Reading the interface of a minibinder against a DUF1093 protein

A lysine on a loop is the only positively charged side chain at this site on the DUF1093 domain-containing protein from Fictibacillus. The site also takes in strand residues, including a tyrosine, and a helix bearing leucines and glutamates.

Target sequence: MIKIYLHLYSKGEDHGDAGYYEFQTVPSQGEYLTDNKNLYKVEMVIHAPGNDSAAAEIFAVKVDLEEELSENIS

Starting binder, 73 residues: ESLEELEDMIRYYERRLRLSERLARDNARRAAAGGGDAREAARKARVFRQISAAIRGLLRTARRDYEEKRRQQ

All structures and outcomes here are computed rather than measured, so real binding may differ.

The binder meets the target with two helices. Each mutant is compared with the reference, the best design so far, and its mutations are carried forward only if it improves on that design.

Problem. On the binder's second helix, K44 hydrogen-bonds to the backbone of target I73 and S74, while A54 grazes target Y32, T34 and L39. Before K44L/A54V goes on the order sheet, is it predicted to hurt binding?

Solution. Yes, predicted binding suffers, and no reliable pose emerges. Leucine cannot make lysine's side-chain hydrogen bonds and valine may crowd the strands, so either could be responsible.

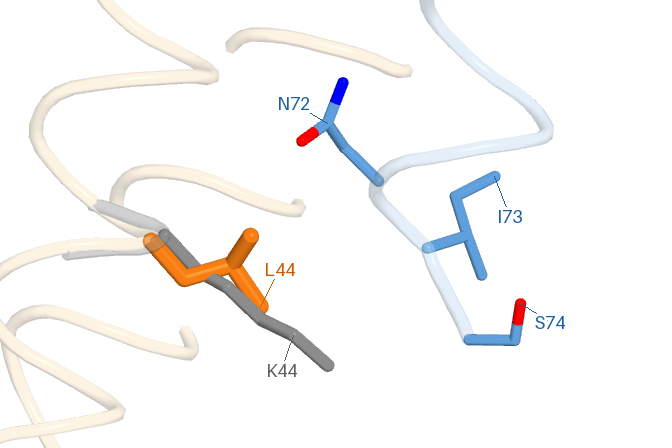
K44L laid onto the reference pose, with the old side chain gray, the new one orange and target N72, I73 and S74 blue. Here and below, any dashes link polar atoms that lie close in one sampled model; the text follows the consensus of the predictions, so the two can differ.

Problem. On the binder's first helix, L23 rests against target I73; on its second, V47 meets target N72. Is L23K/V47F harmful or helpful to the modelled complex?

Solution. Very helpful, and this mutant becomes the reference. F47 reaches target Y32, L69 and N72, while K23 only brushes I73. Binder I51 gains target L65, and K44 loses its bond to I73. The ring plausibly helps by bridging the target's strand and helix, though the two mutations are not tested separately.

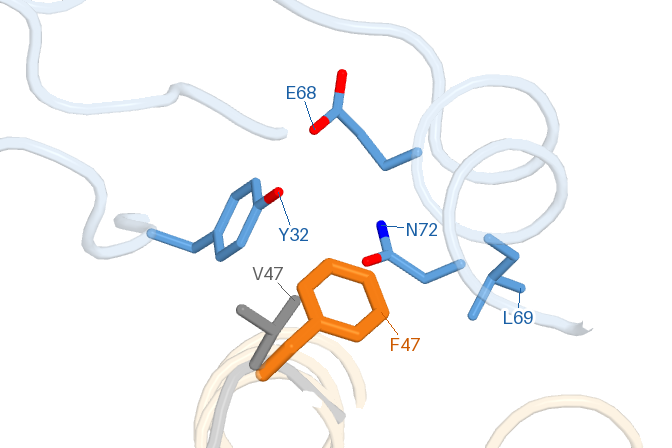
V47F beside target Y32, E68, L69 and N72.

Problem. Binder K44 now only skims target N72 and S74. Is predicted binding worse or better with K44P?

Solution. Far worse. P44 makes no lasting contact, binder F48 loses target L69 and N72, and binder R16 loses target L65. Proline probably distorts the helix that presents F48.

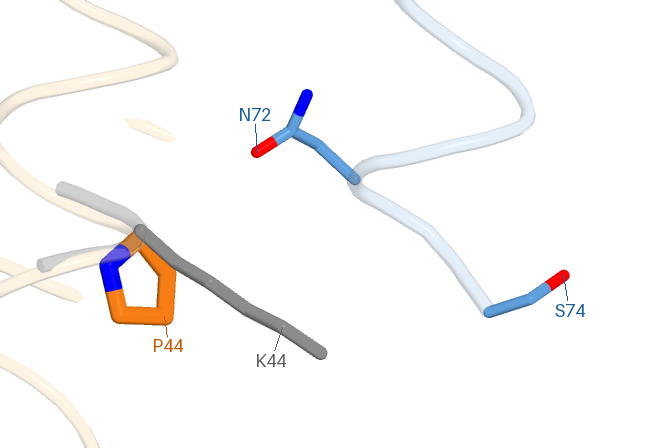
K44P beside target N72 and S74.

Problem. G57, on the binder's second helix, scarcely reaches target T34. How does G57D alter predicted recognition of the target?

Solution. Recognition improves, and G57D joins the reference. D57 sits against T34, and binder T61 gains target K37. Replacing glycine may both add contact surface and steady the helix.

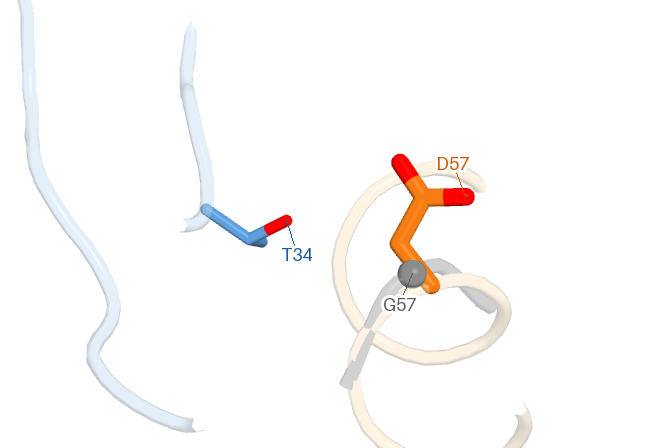
G57D beside target T34.

Problem. Binder F48 lies against N72 and I73, at the end of the target helix. Evaluate F48M: is the predicted binder better, worse or equivalent?

Solution. Much worse. M48 touches target L69 and I73, but hydrogen bonds vanish from binder R43 to target N72 and from binder K44 to the target's S74 backbone. A flexible chain may brace this region less well than a ring.

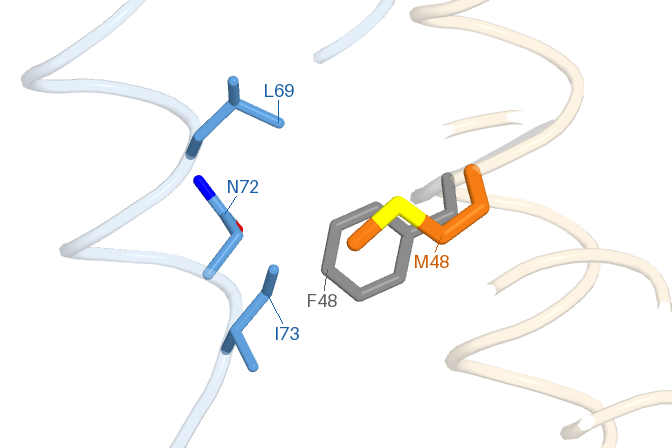
F48M beside target L69, N72 and I73.

Problem. R16, on the binder's first helix, contacts target L65 and L69 and forms a salt bridge with E66. Is predicted binding diminished in the R16G mutant?

Solution. No, it is about the same, so the reference stands. G16 hardly reaches the leucines, and binder F47 and D57 lose target L69 and T34, respectively. New contacts may compensate: binder Y12 trades its bond to the target's E66 side chain for bonds to D64 and the E66 backbone, and binder L6 meets target K37.

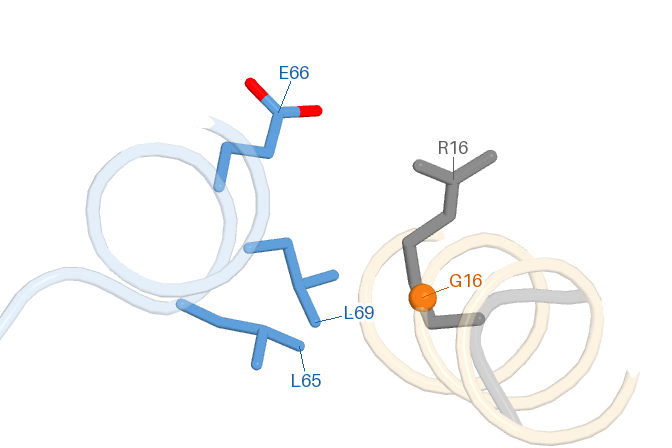
R16G beside target L65, E66 and L69.

Problem. L58, on the binder's second helix, nestles against target T34, K37 and N38. Before ordering L58Q, should we expect it to hurt binding?

Solution. Yes, predicted binding suffers badly, and the binder cannot be placed with confidence. Although these target residues are polar, their carbon atoms probably offer a surface better suited to leucine than to an amide.

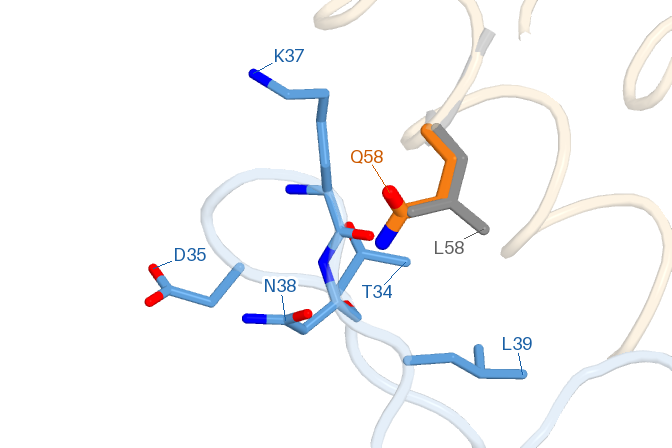
L58Q laid onto the reference pose, beside target T34, D35, K37, N38 and L39.

Problem. Binder M9 leans on target K37 from the first helix, while A62 just reaches it from the second. Is M9E/A62Y harmful or helpful to the predicted complex?

Solution. Helpful, and both mutations enter the reference. Y62 lies against K37, E9 has no persistent contact, and binder Y12 loses target L65. The ring may cover the lysine's hydrocarbon stem while glutamate adds favorable charge nearby, but neither can be credited alone.

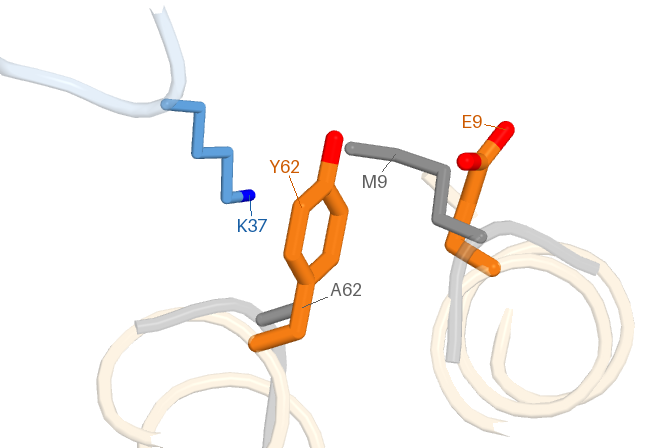
M9E/A62Y beside target K37.

Problem. Binder A54 makes only glancing contact with Y32, T34 and L39 on the target strands. Is computed binding worse or better with A54S?

Solution. Far worse. S54 grazes the same residues, so the contacts do not explain it. Perhaps its hydroxyl is shielded from water without finding a partner. Together with the earlier mutant containing A54V, this suggests a place for something small and nonpolar.

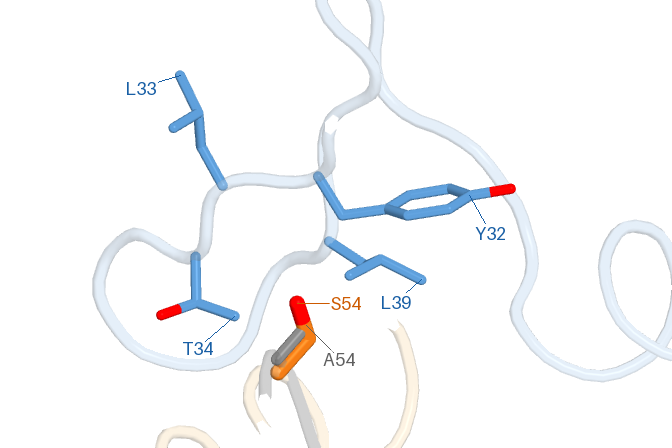
A54S beside target Y32, L33, T34 and L39.

Problem. At the binder's tip, E1 forms a salt bridge with target K37, while binder L58 contacts target T34 and K37. How does E1N/L58G alter modelled recognition?

Solution. Recognition worsens sharply, and the binder adopts a different pose. N1 has no stable partner, and G58 only skims target M44, I46 and F59. Losing leucine is a likely cause, given L58Q, although the missing salt bridge may contribute.

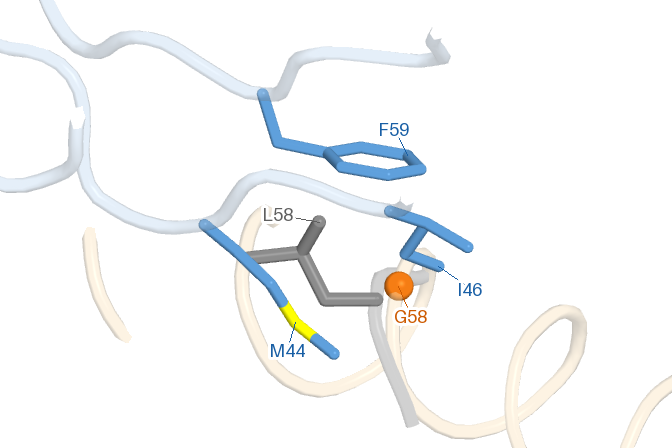
L58G, with the reference binder laid onto the mutant's pose, beside target M44, I46 and F59.

Problem. Binder F48 now touches target L69, N72 and I73. Evaluate F48Y: should we expect a better, worse or equivalent binder?

Solution. A much worse one, by prediction. Y48 hydrogen-bonds to the N72 backbone but gives up the packing. Accommodating the hydroxyl probably shifts the ring, and a new contact between binder K44 and target S74 does not make up for it.

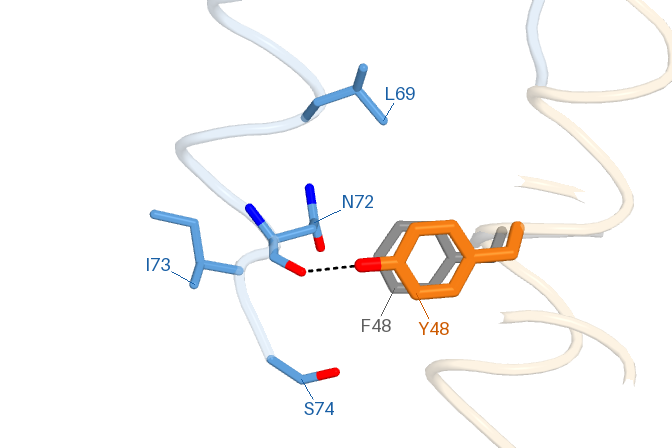
F48Y beside target L69, N72, I73 and S74.

Problem. Y13, on the binder's first helix, touches target L65, and I51, on its second, spans target Y32 and L65. Is predicted binding diminished in Y13F/I51D?

Solution. Yes, greatly, and no dependable pose is found. Placing a charge against a hydrophobic patch seems more costly than removing a hydroxyl, though neither mutation is isolated.

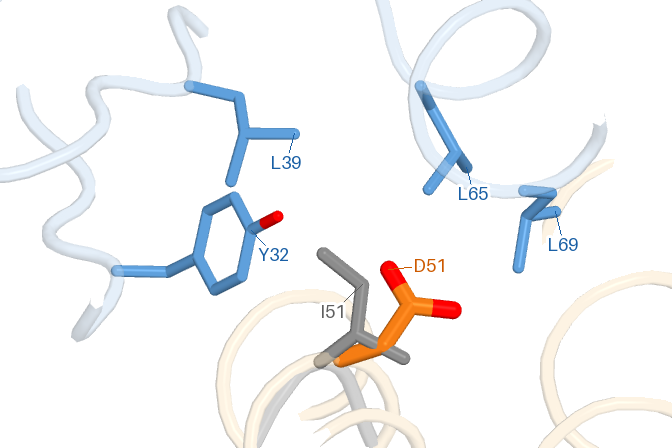
I51D laid onto the reference pose, beside target Y32, L39, L65 and L69.

Problem. Binder Y12 rests on target E66 and hydrogen-bonds to it, while F47 contacts target Y32, E68, L69 and N72. Before we order Y12F/F47Y, is it expected to hurt binding?

Solution. Yes, predicted binding suffers severely. F12 only brushes target L65 and E66, and Y47 exchanges its packing for hydrogen bonds to the E68 side chain and backbone. The binder's first helix gains contacts with target L69, but its R43 and F48 lose target N72. As at position 48, new hydrogen bonds may not repay lost packing, though Y12F could share the blame.

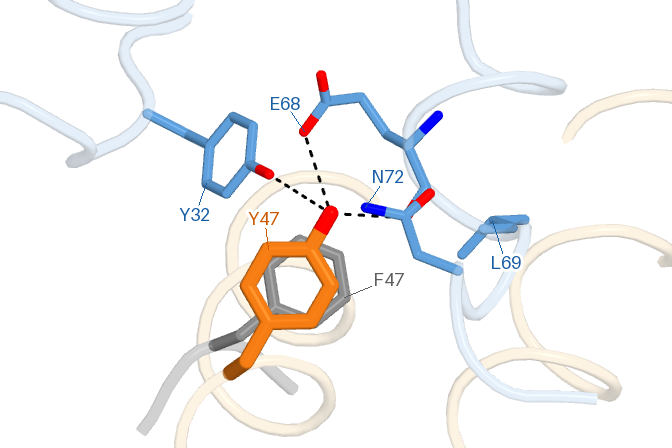
F47Y beside target Y32, E68, L69 and N72.

Problem. Binder F47 bridges target Y32 and the target helix, and binder Y62 lies against target K37. Is F47V/Y62N harmful or helpful to the computed complex?

Solution. Harmful. V47 rests only on target I73, while N62 keeps contact with K37 and adds a hydrogen bond. Binder R43 and I51 lose target N72 and L65, respectively. The missing bridge is a plausible cause, but both rings are removed together.

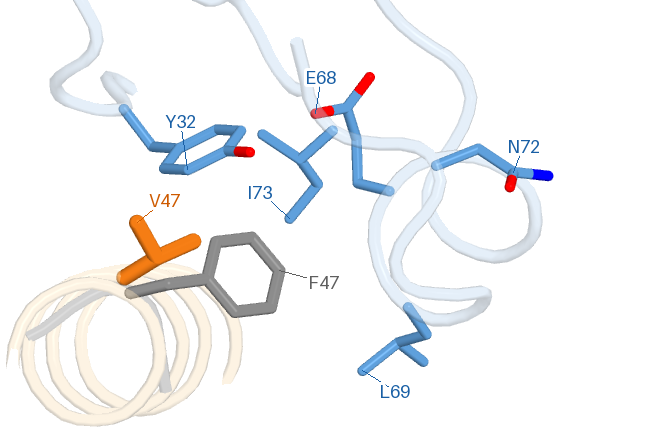
F47V beside target Y32, E68, L69, N72 and I73.

Problem. Binder R16 touches target L65 and pairs with E66, while binder F48 covers target L69, N72 and I73. Is predicted binding worse or better with R16L/F48Y?

Solution. Far worse. L16 contacts L65 and L69 without the salt bridge, and Y48 touches L69 and again bonds to the N72 backbone. The tyrosine is the likelier cause, since F48Y alone is damaging and R16G is tolerated.

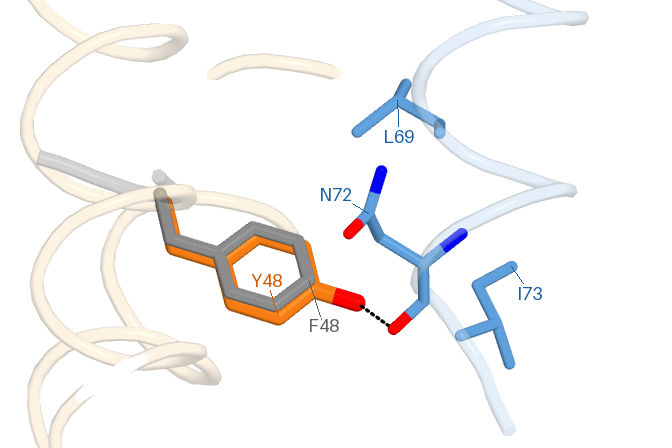
F48Y beside target L69, N72 and I73.

Problem. Binder K23 grazes target I73, and R46, on the binder's second helix, has no regular partner. How does K23M/R46Y alter predicted recognition?

Solution. Recognition is essentially unchanged, and the reference stays. M23 settles against I73, and Y46 contacts and hydrogen-bonds to target E31. The added contacts bring no clear benefit, perhaps because they lie at the rim of the site.

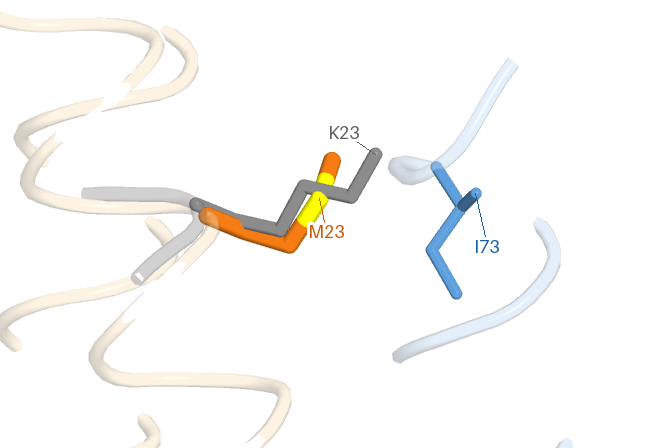
K23M beside target I73.

Problem. Binder Q50 skims target G30, E31 and Y32, and binder I51 sits against target Y32 and L65. Evaluate Q50E/I51V: is the modelled binder better, worse or equivalent?

Solution. Much worse, with no trustworthy pose. Glutamate may repel target E31, and the shorter valine may underfill the hydrophobic patch; their effects cannot be separated.

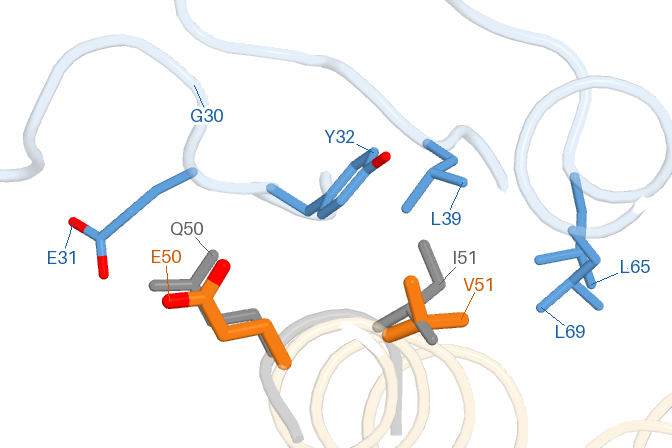
Q50E/I51V laid onto the reference pose, beside target G30, E31, Y32, L39, L65 and L69.

The best design overall carries M9E/L23K/V47F/G57D/A62Y. It is predicted to bind far better than the starting binder, with a confidently modelled interface.

Final sequence: ESLEELEDEIRYYERRLRLSERKARDNARRAAAGGGDAREAARKARFFRQISAAIRDLLRTYRRDYEEKRRQQ

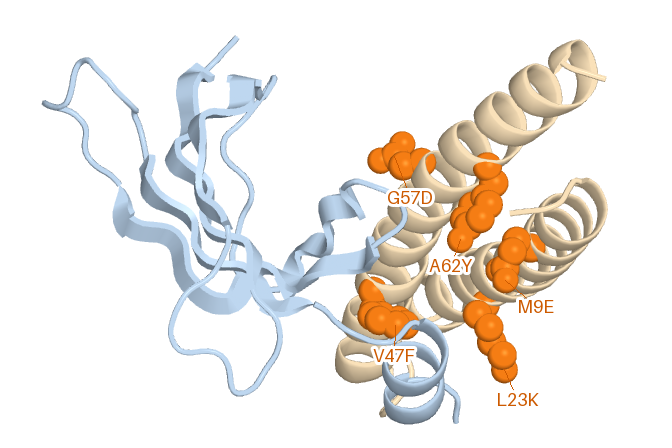
The final complex, with the target pale blue, the binder pale orange and the side chains that differ from the start as orange spheres.

The predictions favor a nonpolar face on the binder's second helix, laid across target Y32, L65, L69, N72 and I73. It uses phenylalanines at 47 and 48 and isoleucines at 51 and the untested 55, with a small alanine at 54 facing the strands. Around target T34 and K37, they favor leucine at 58 and aspartate over glycine at 57, along with tyrosine at 62 paired with glutamate at 9. Binder E1 and D65 supply salt bridges to that lysine. The binder's first helix adds Y12, Y13 and R16 against target L65 and E66, though R16 appears dispensable.

The predictions discourage proline at 44, methionine or tyrosine at 48, serine at 54 and glutamine at 58. Less certainly, because the evidence comes from paired mutations, they also discourage shrinking or adding polarity to 47 and 51. Across this site, they favor keeping close nonpolar packing over trading it for a hydrogen bond.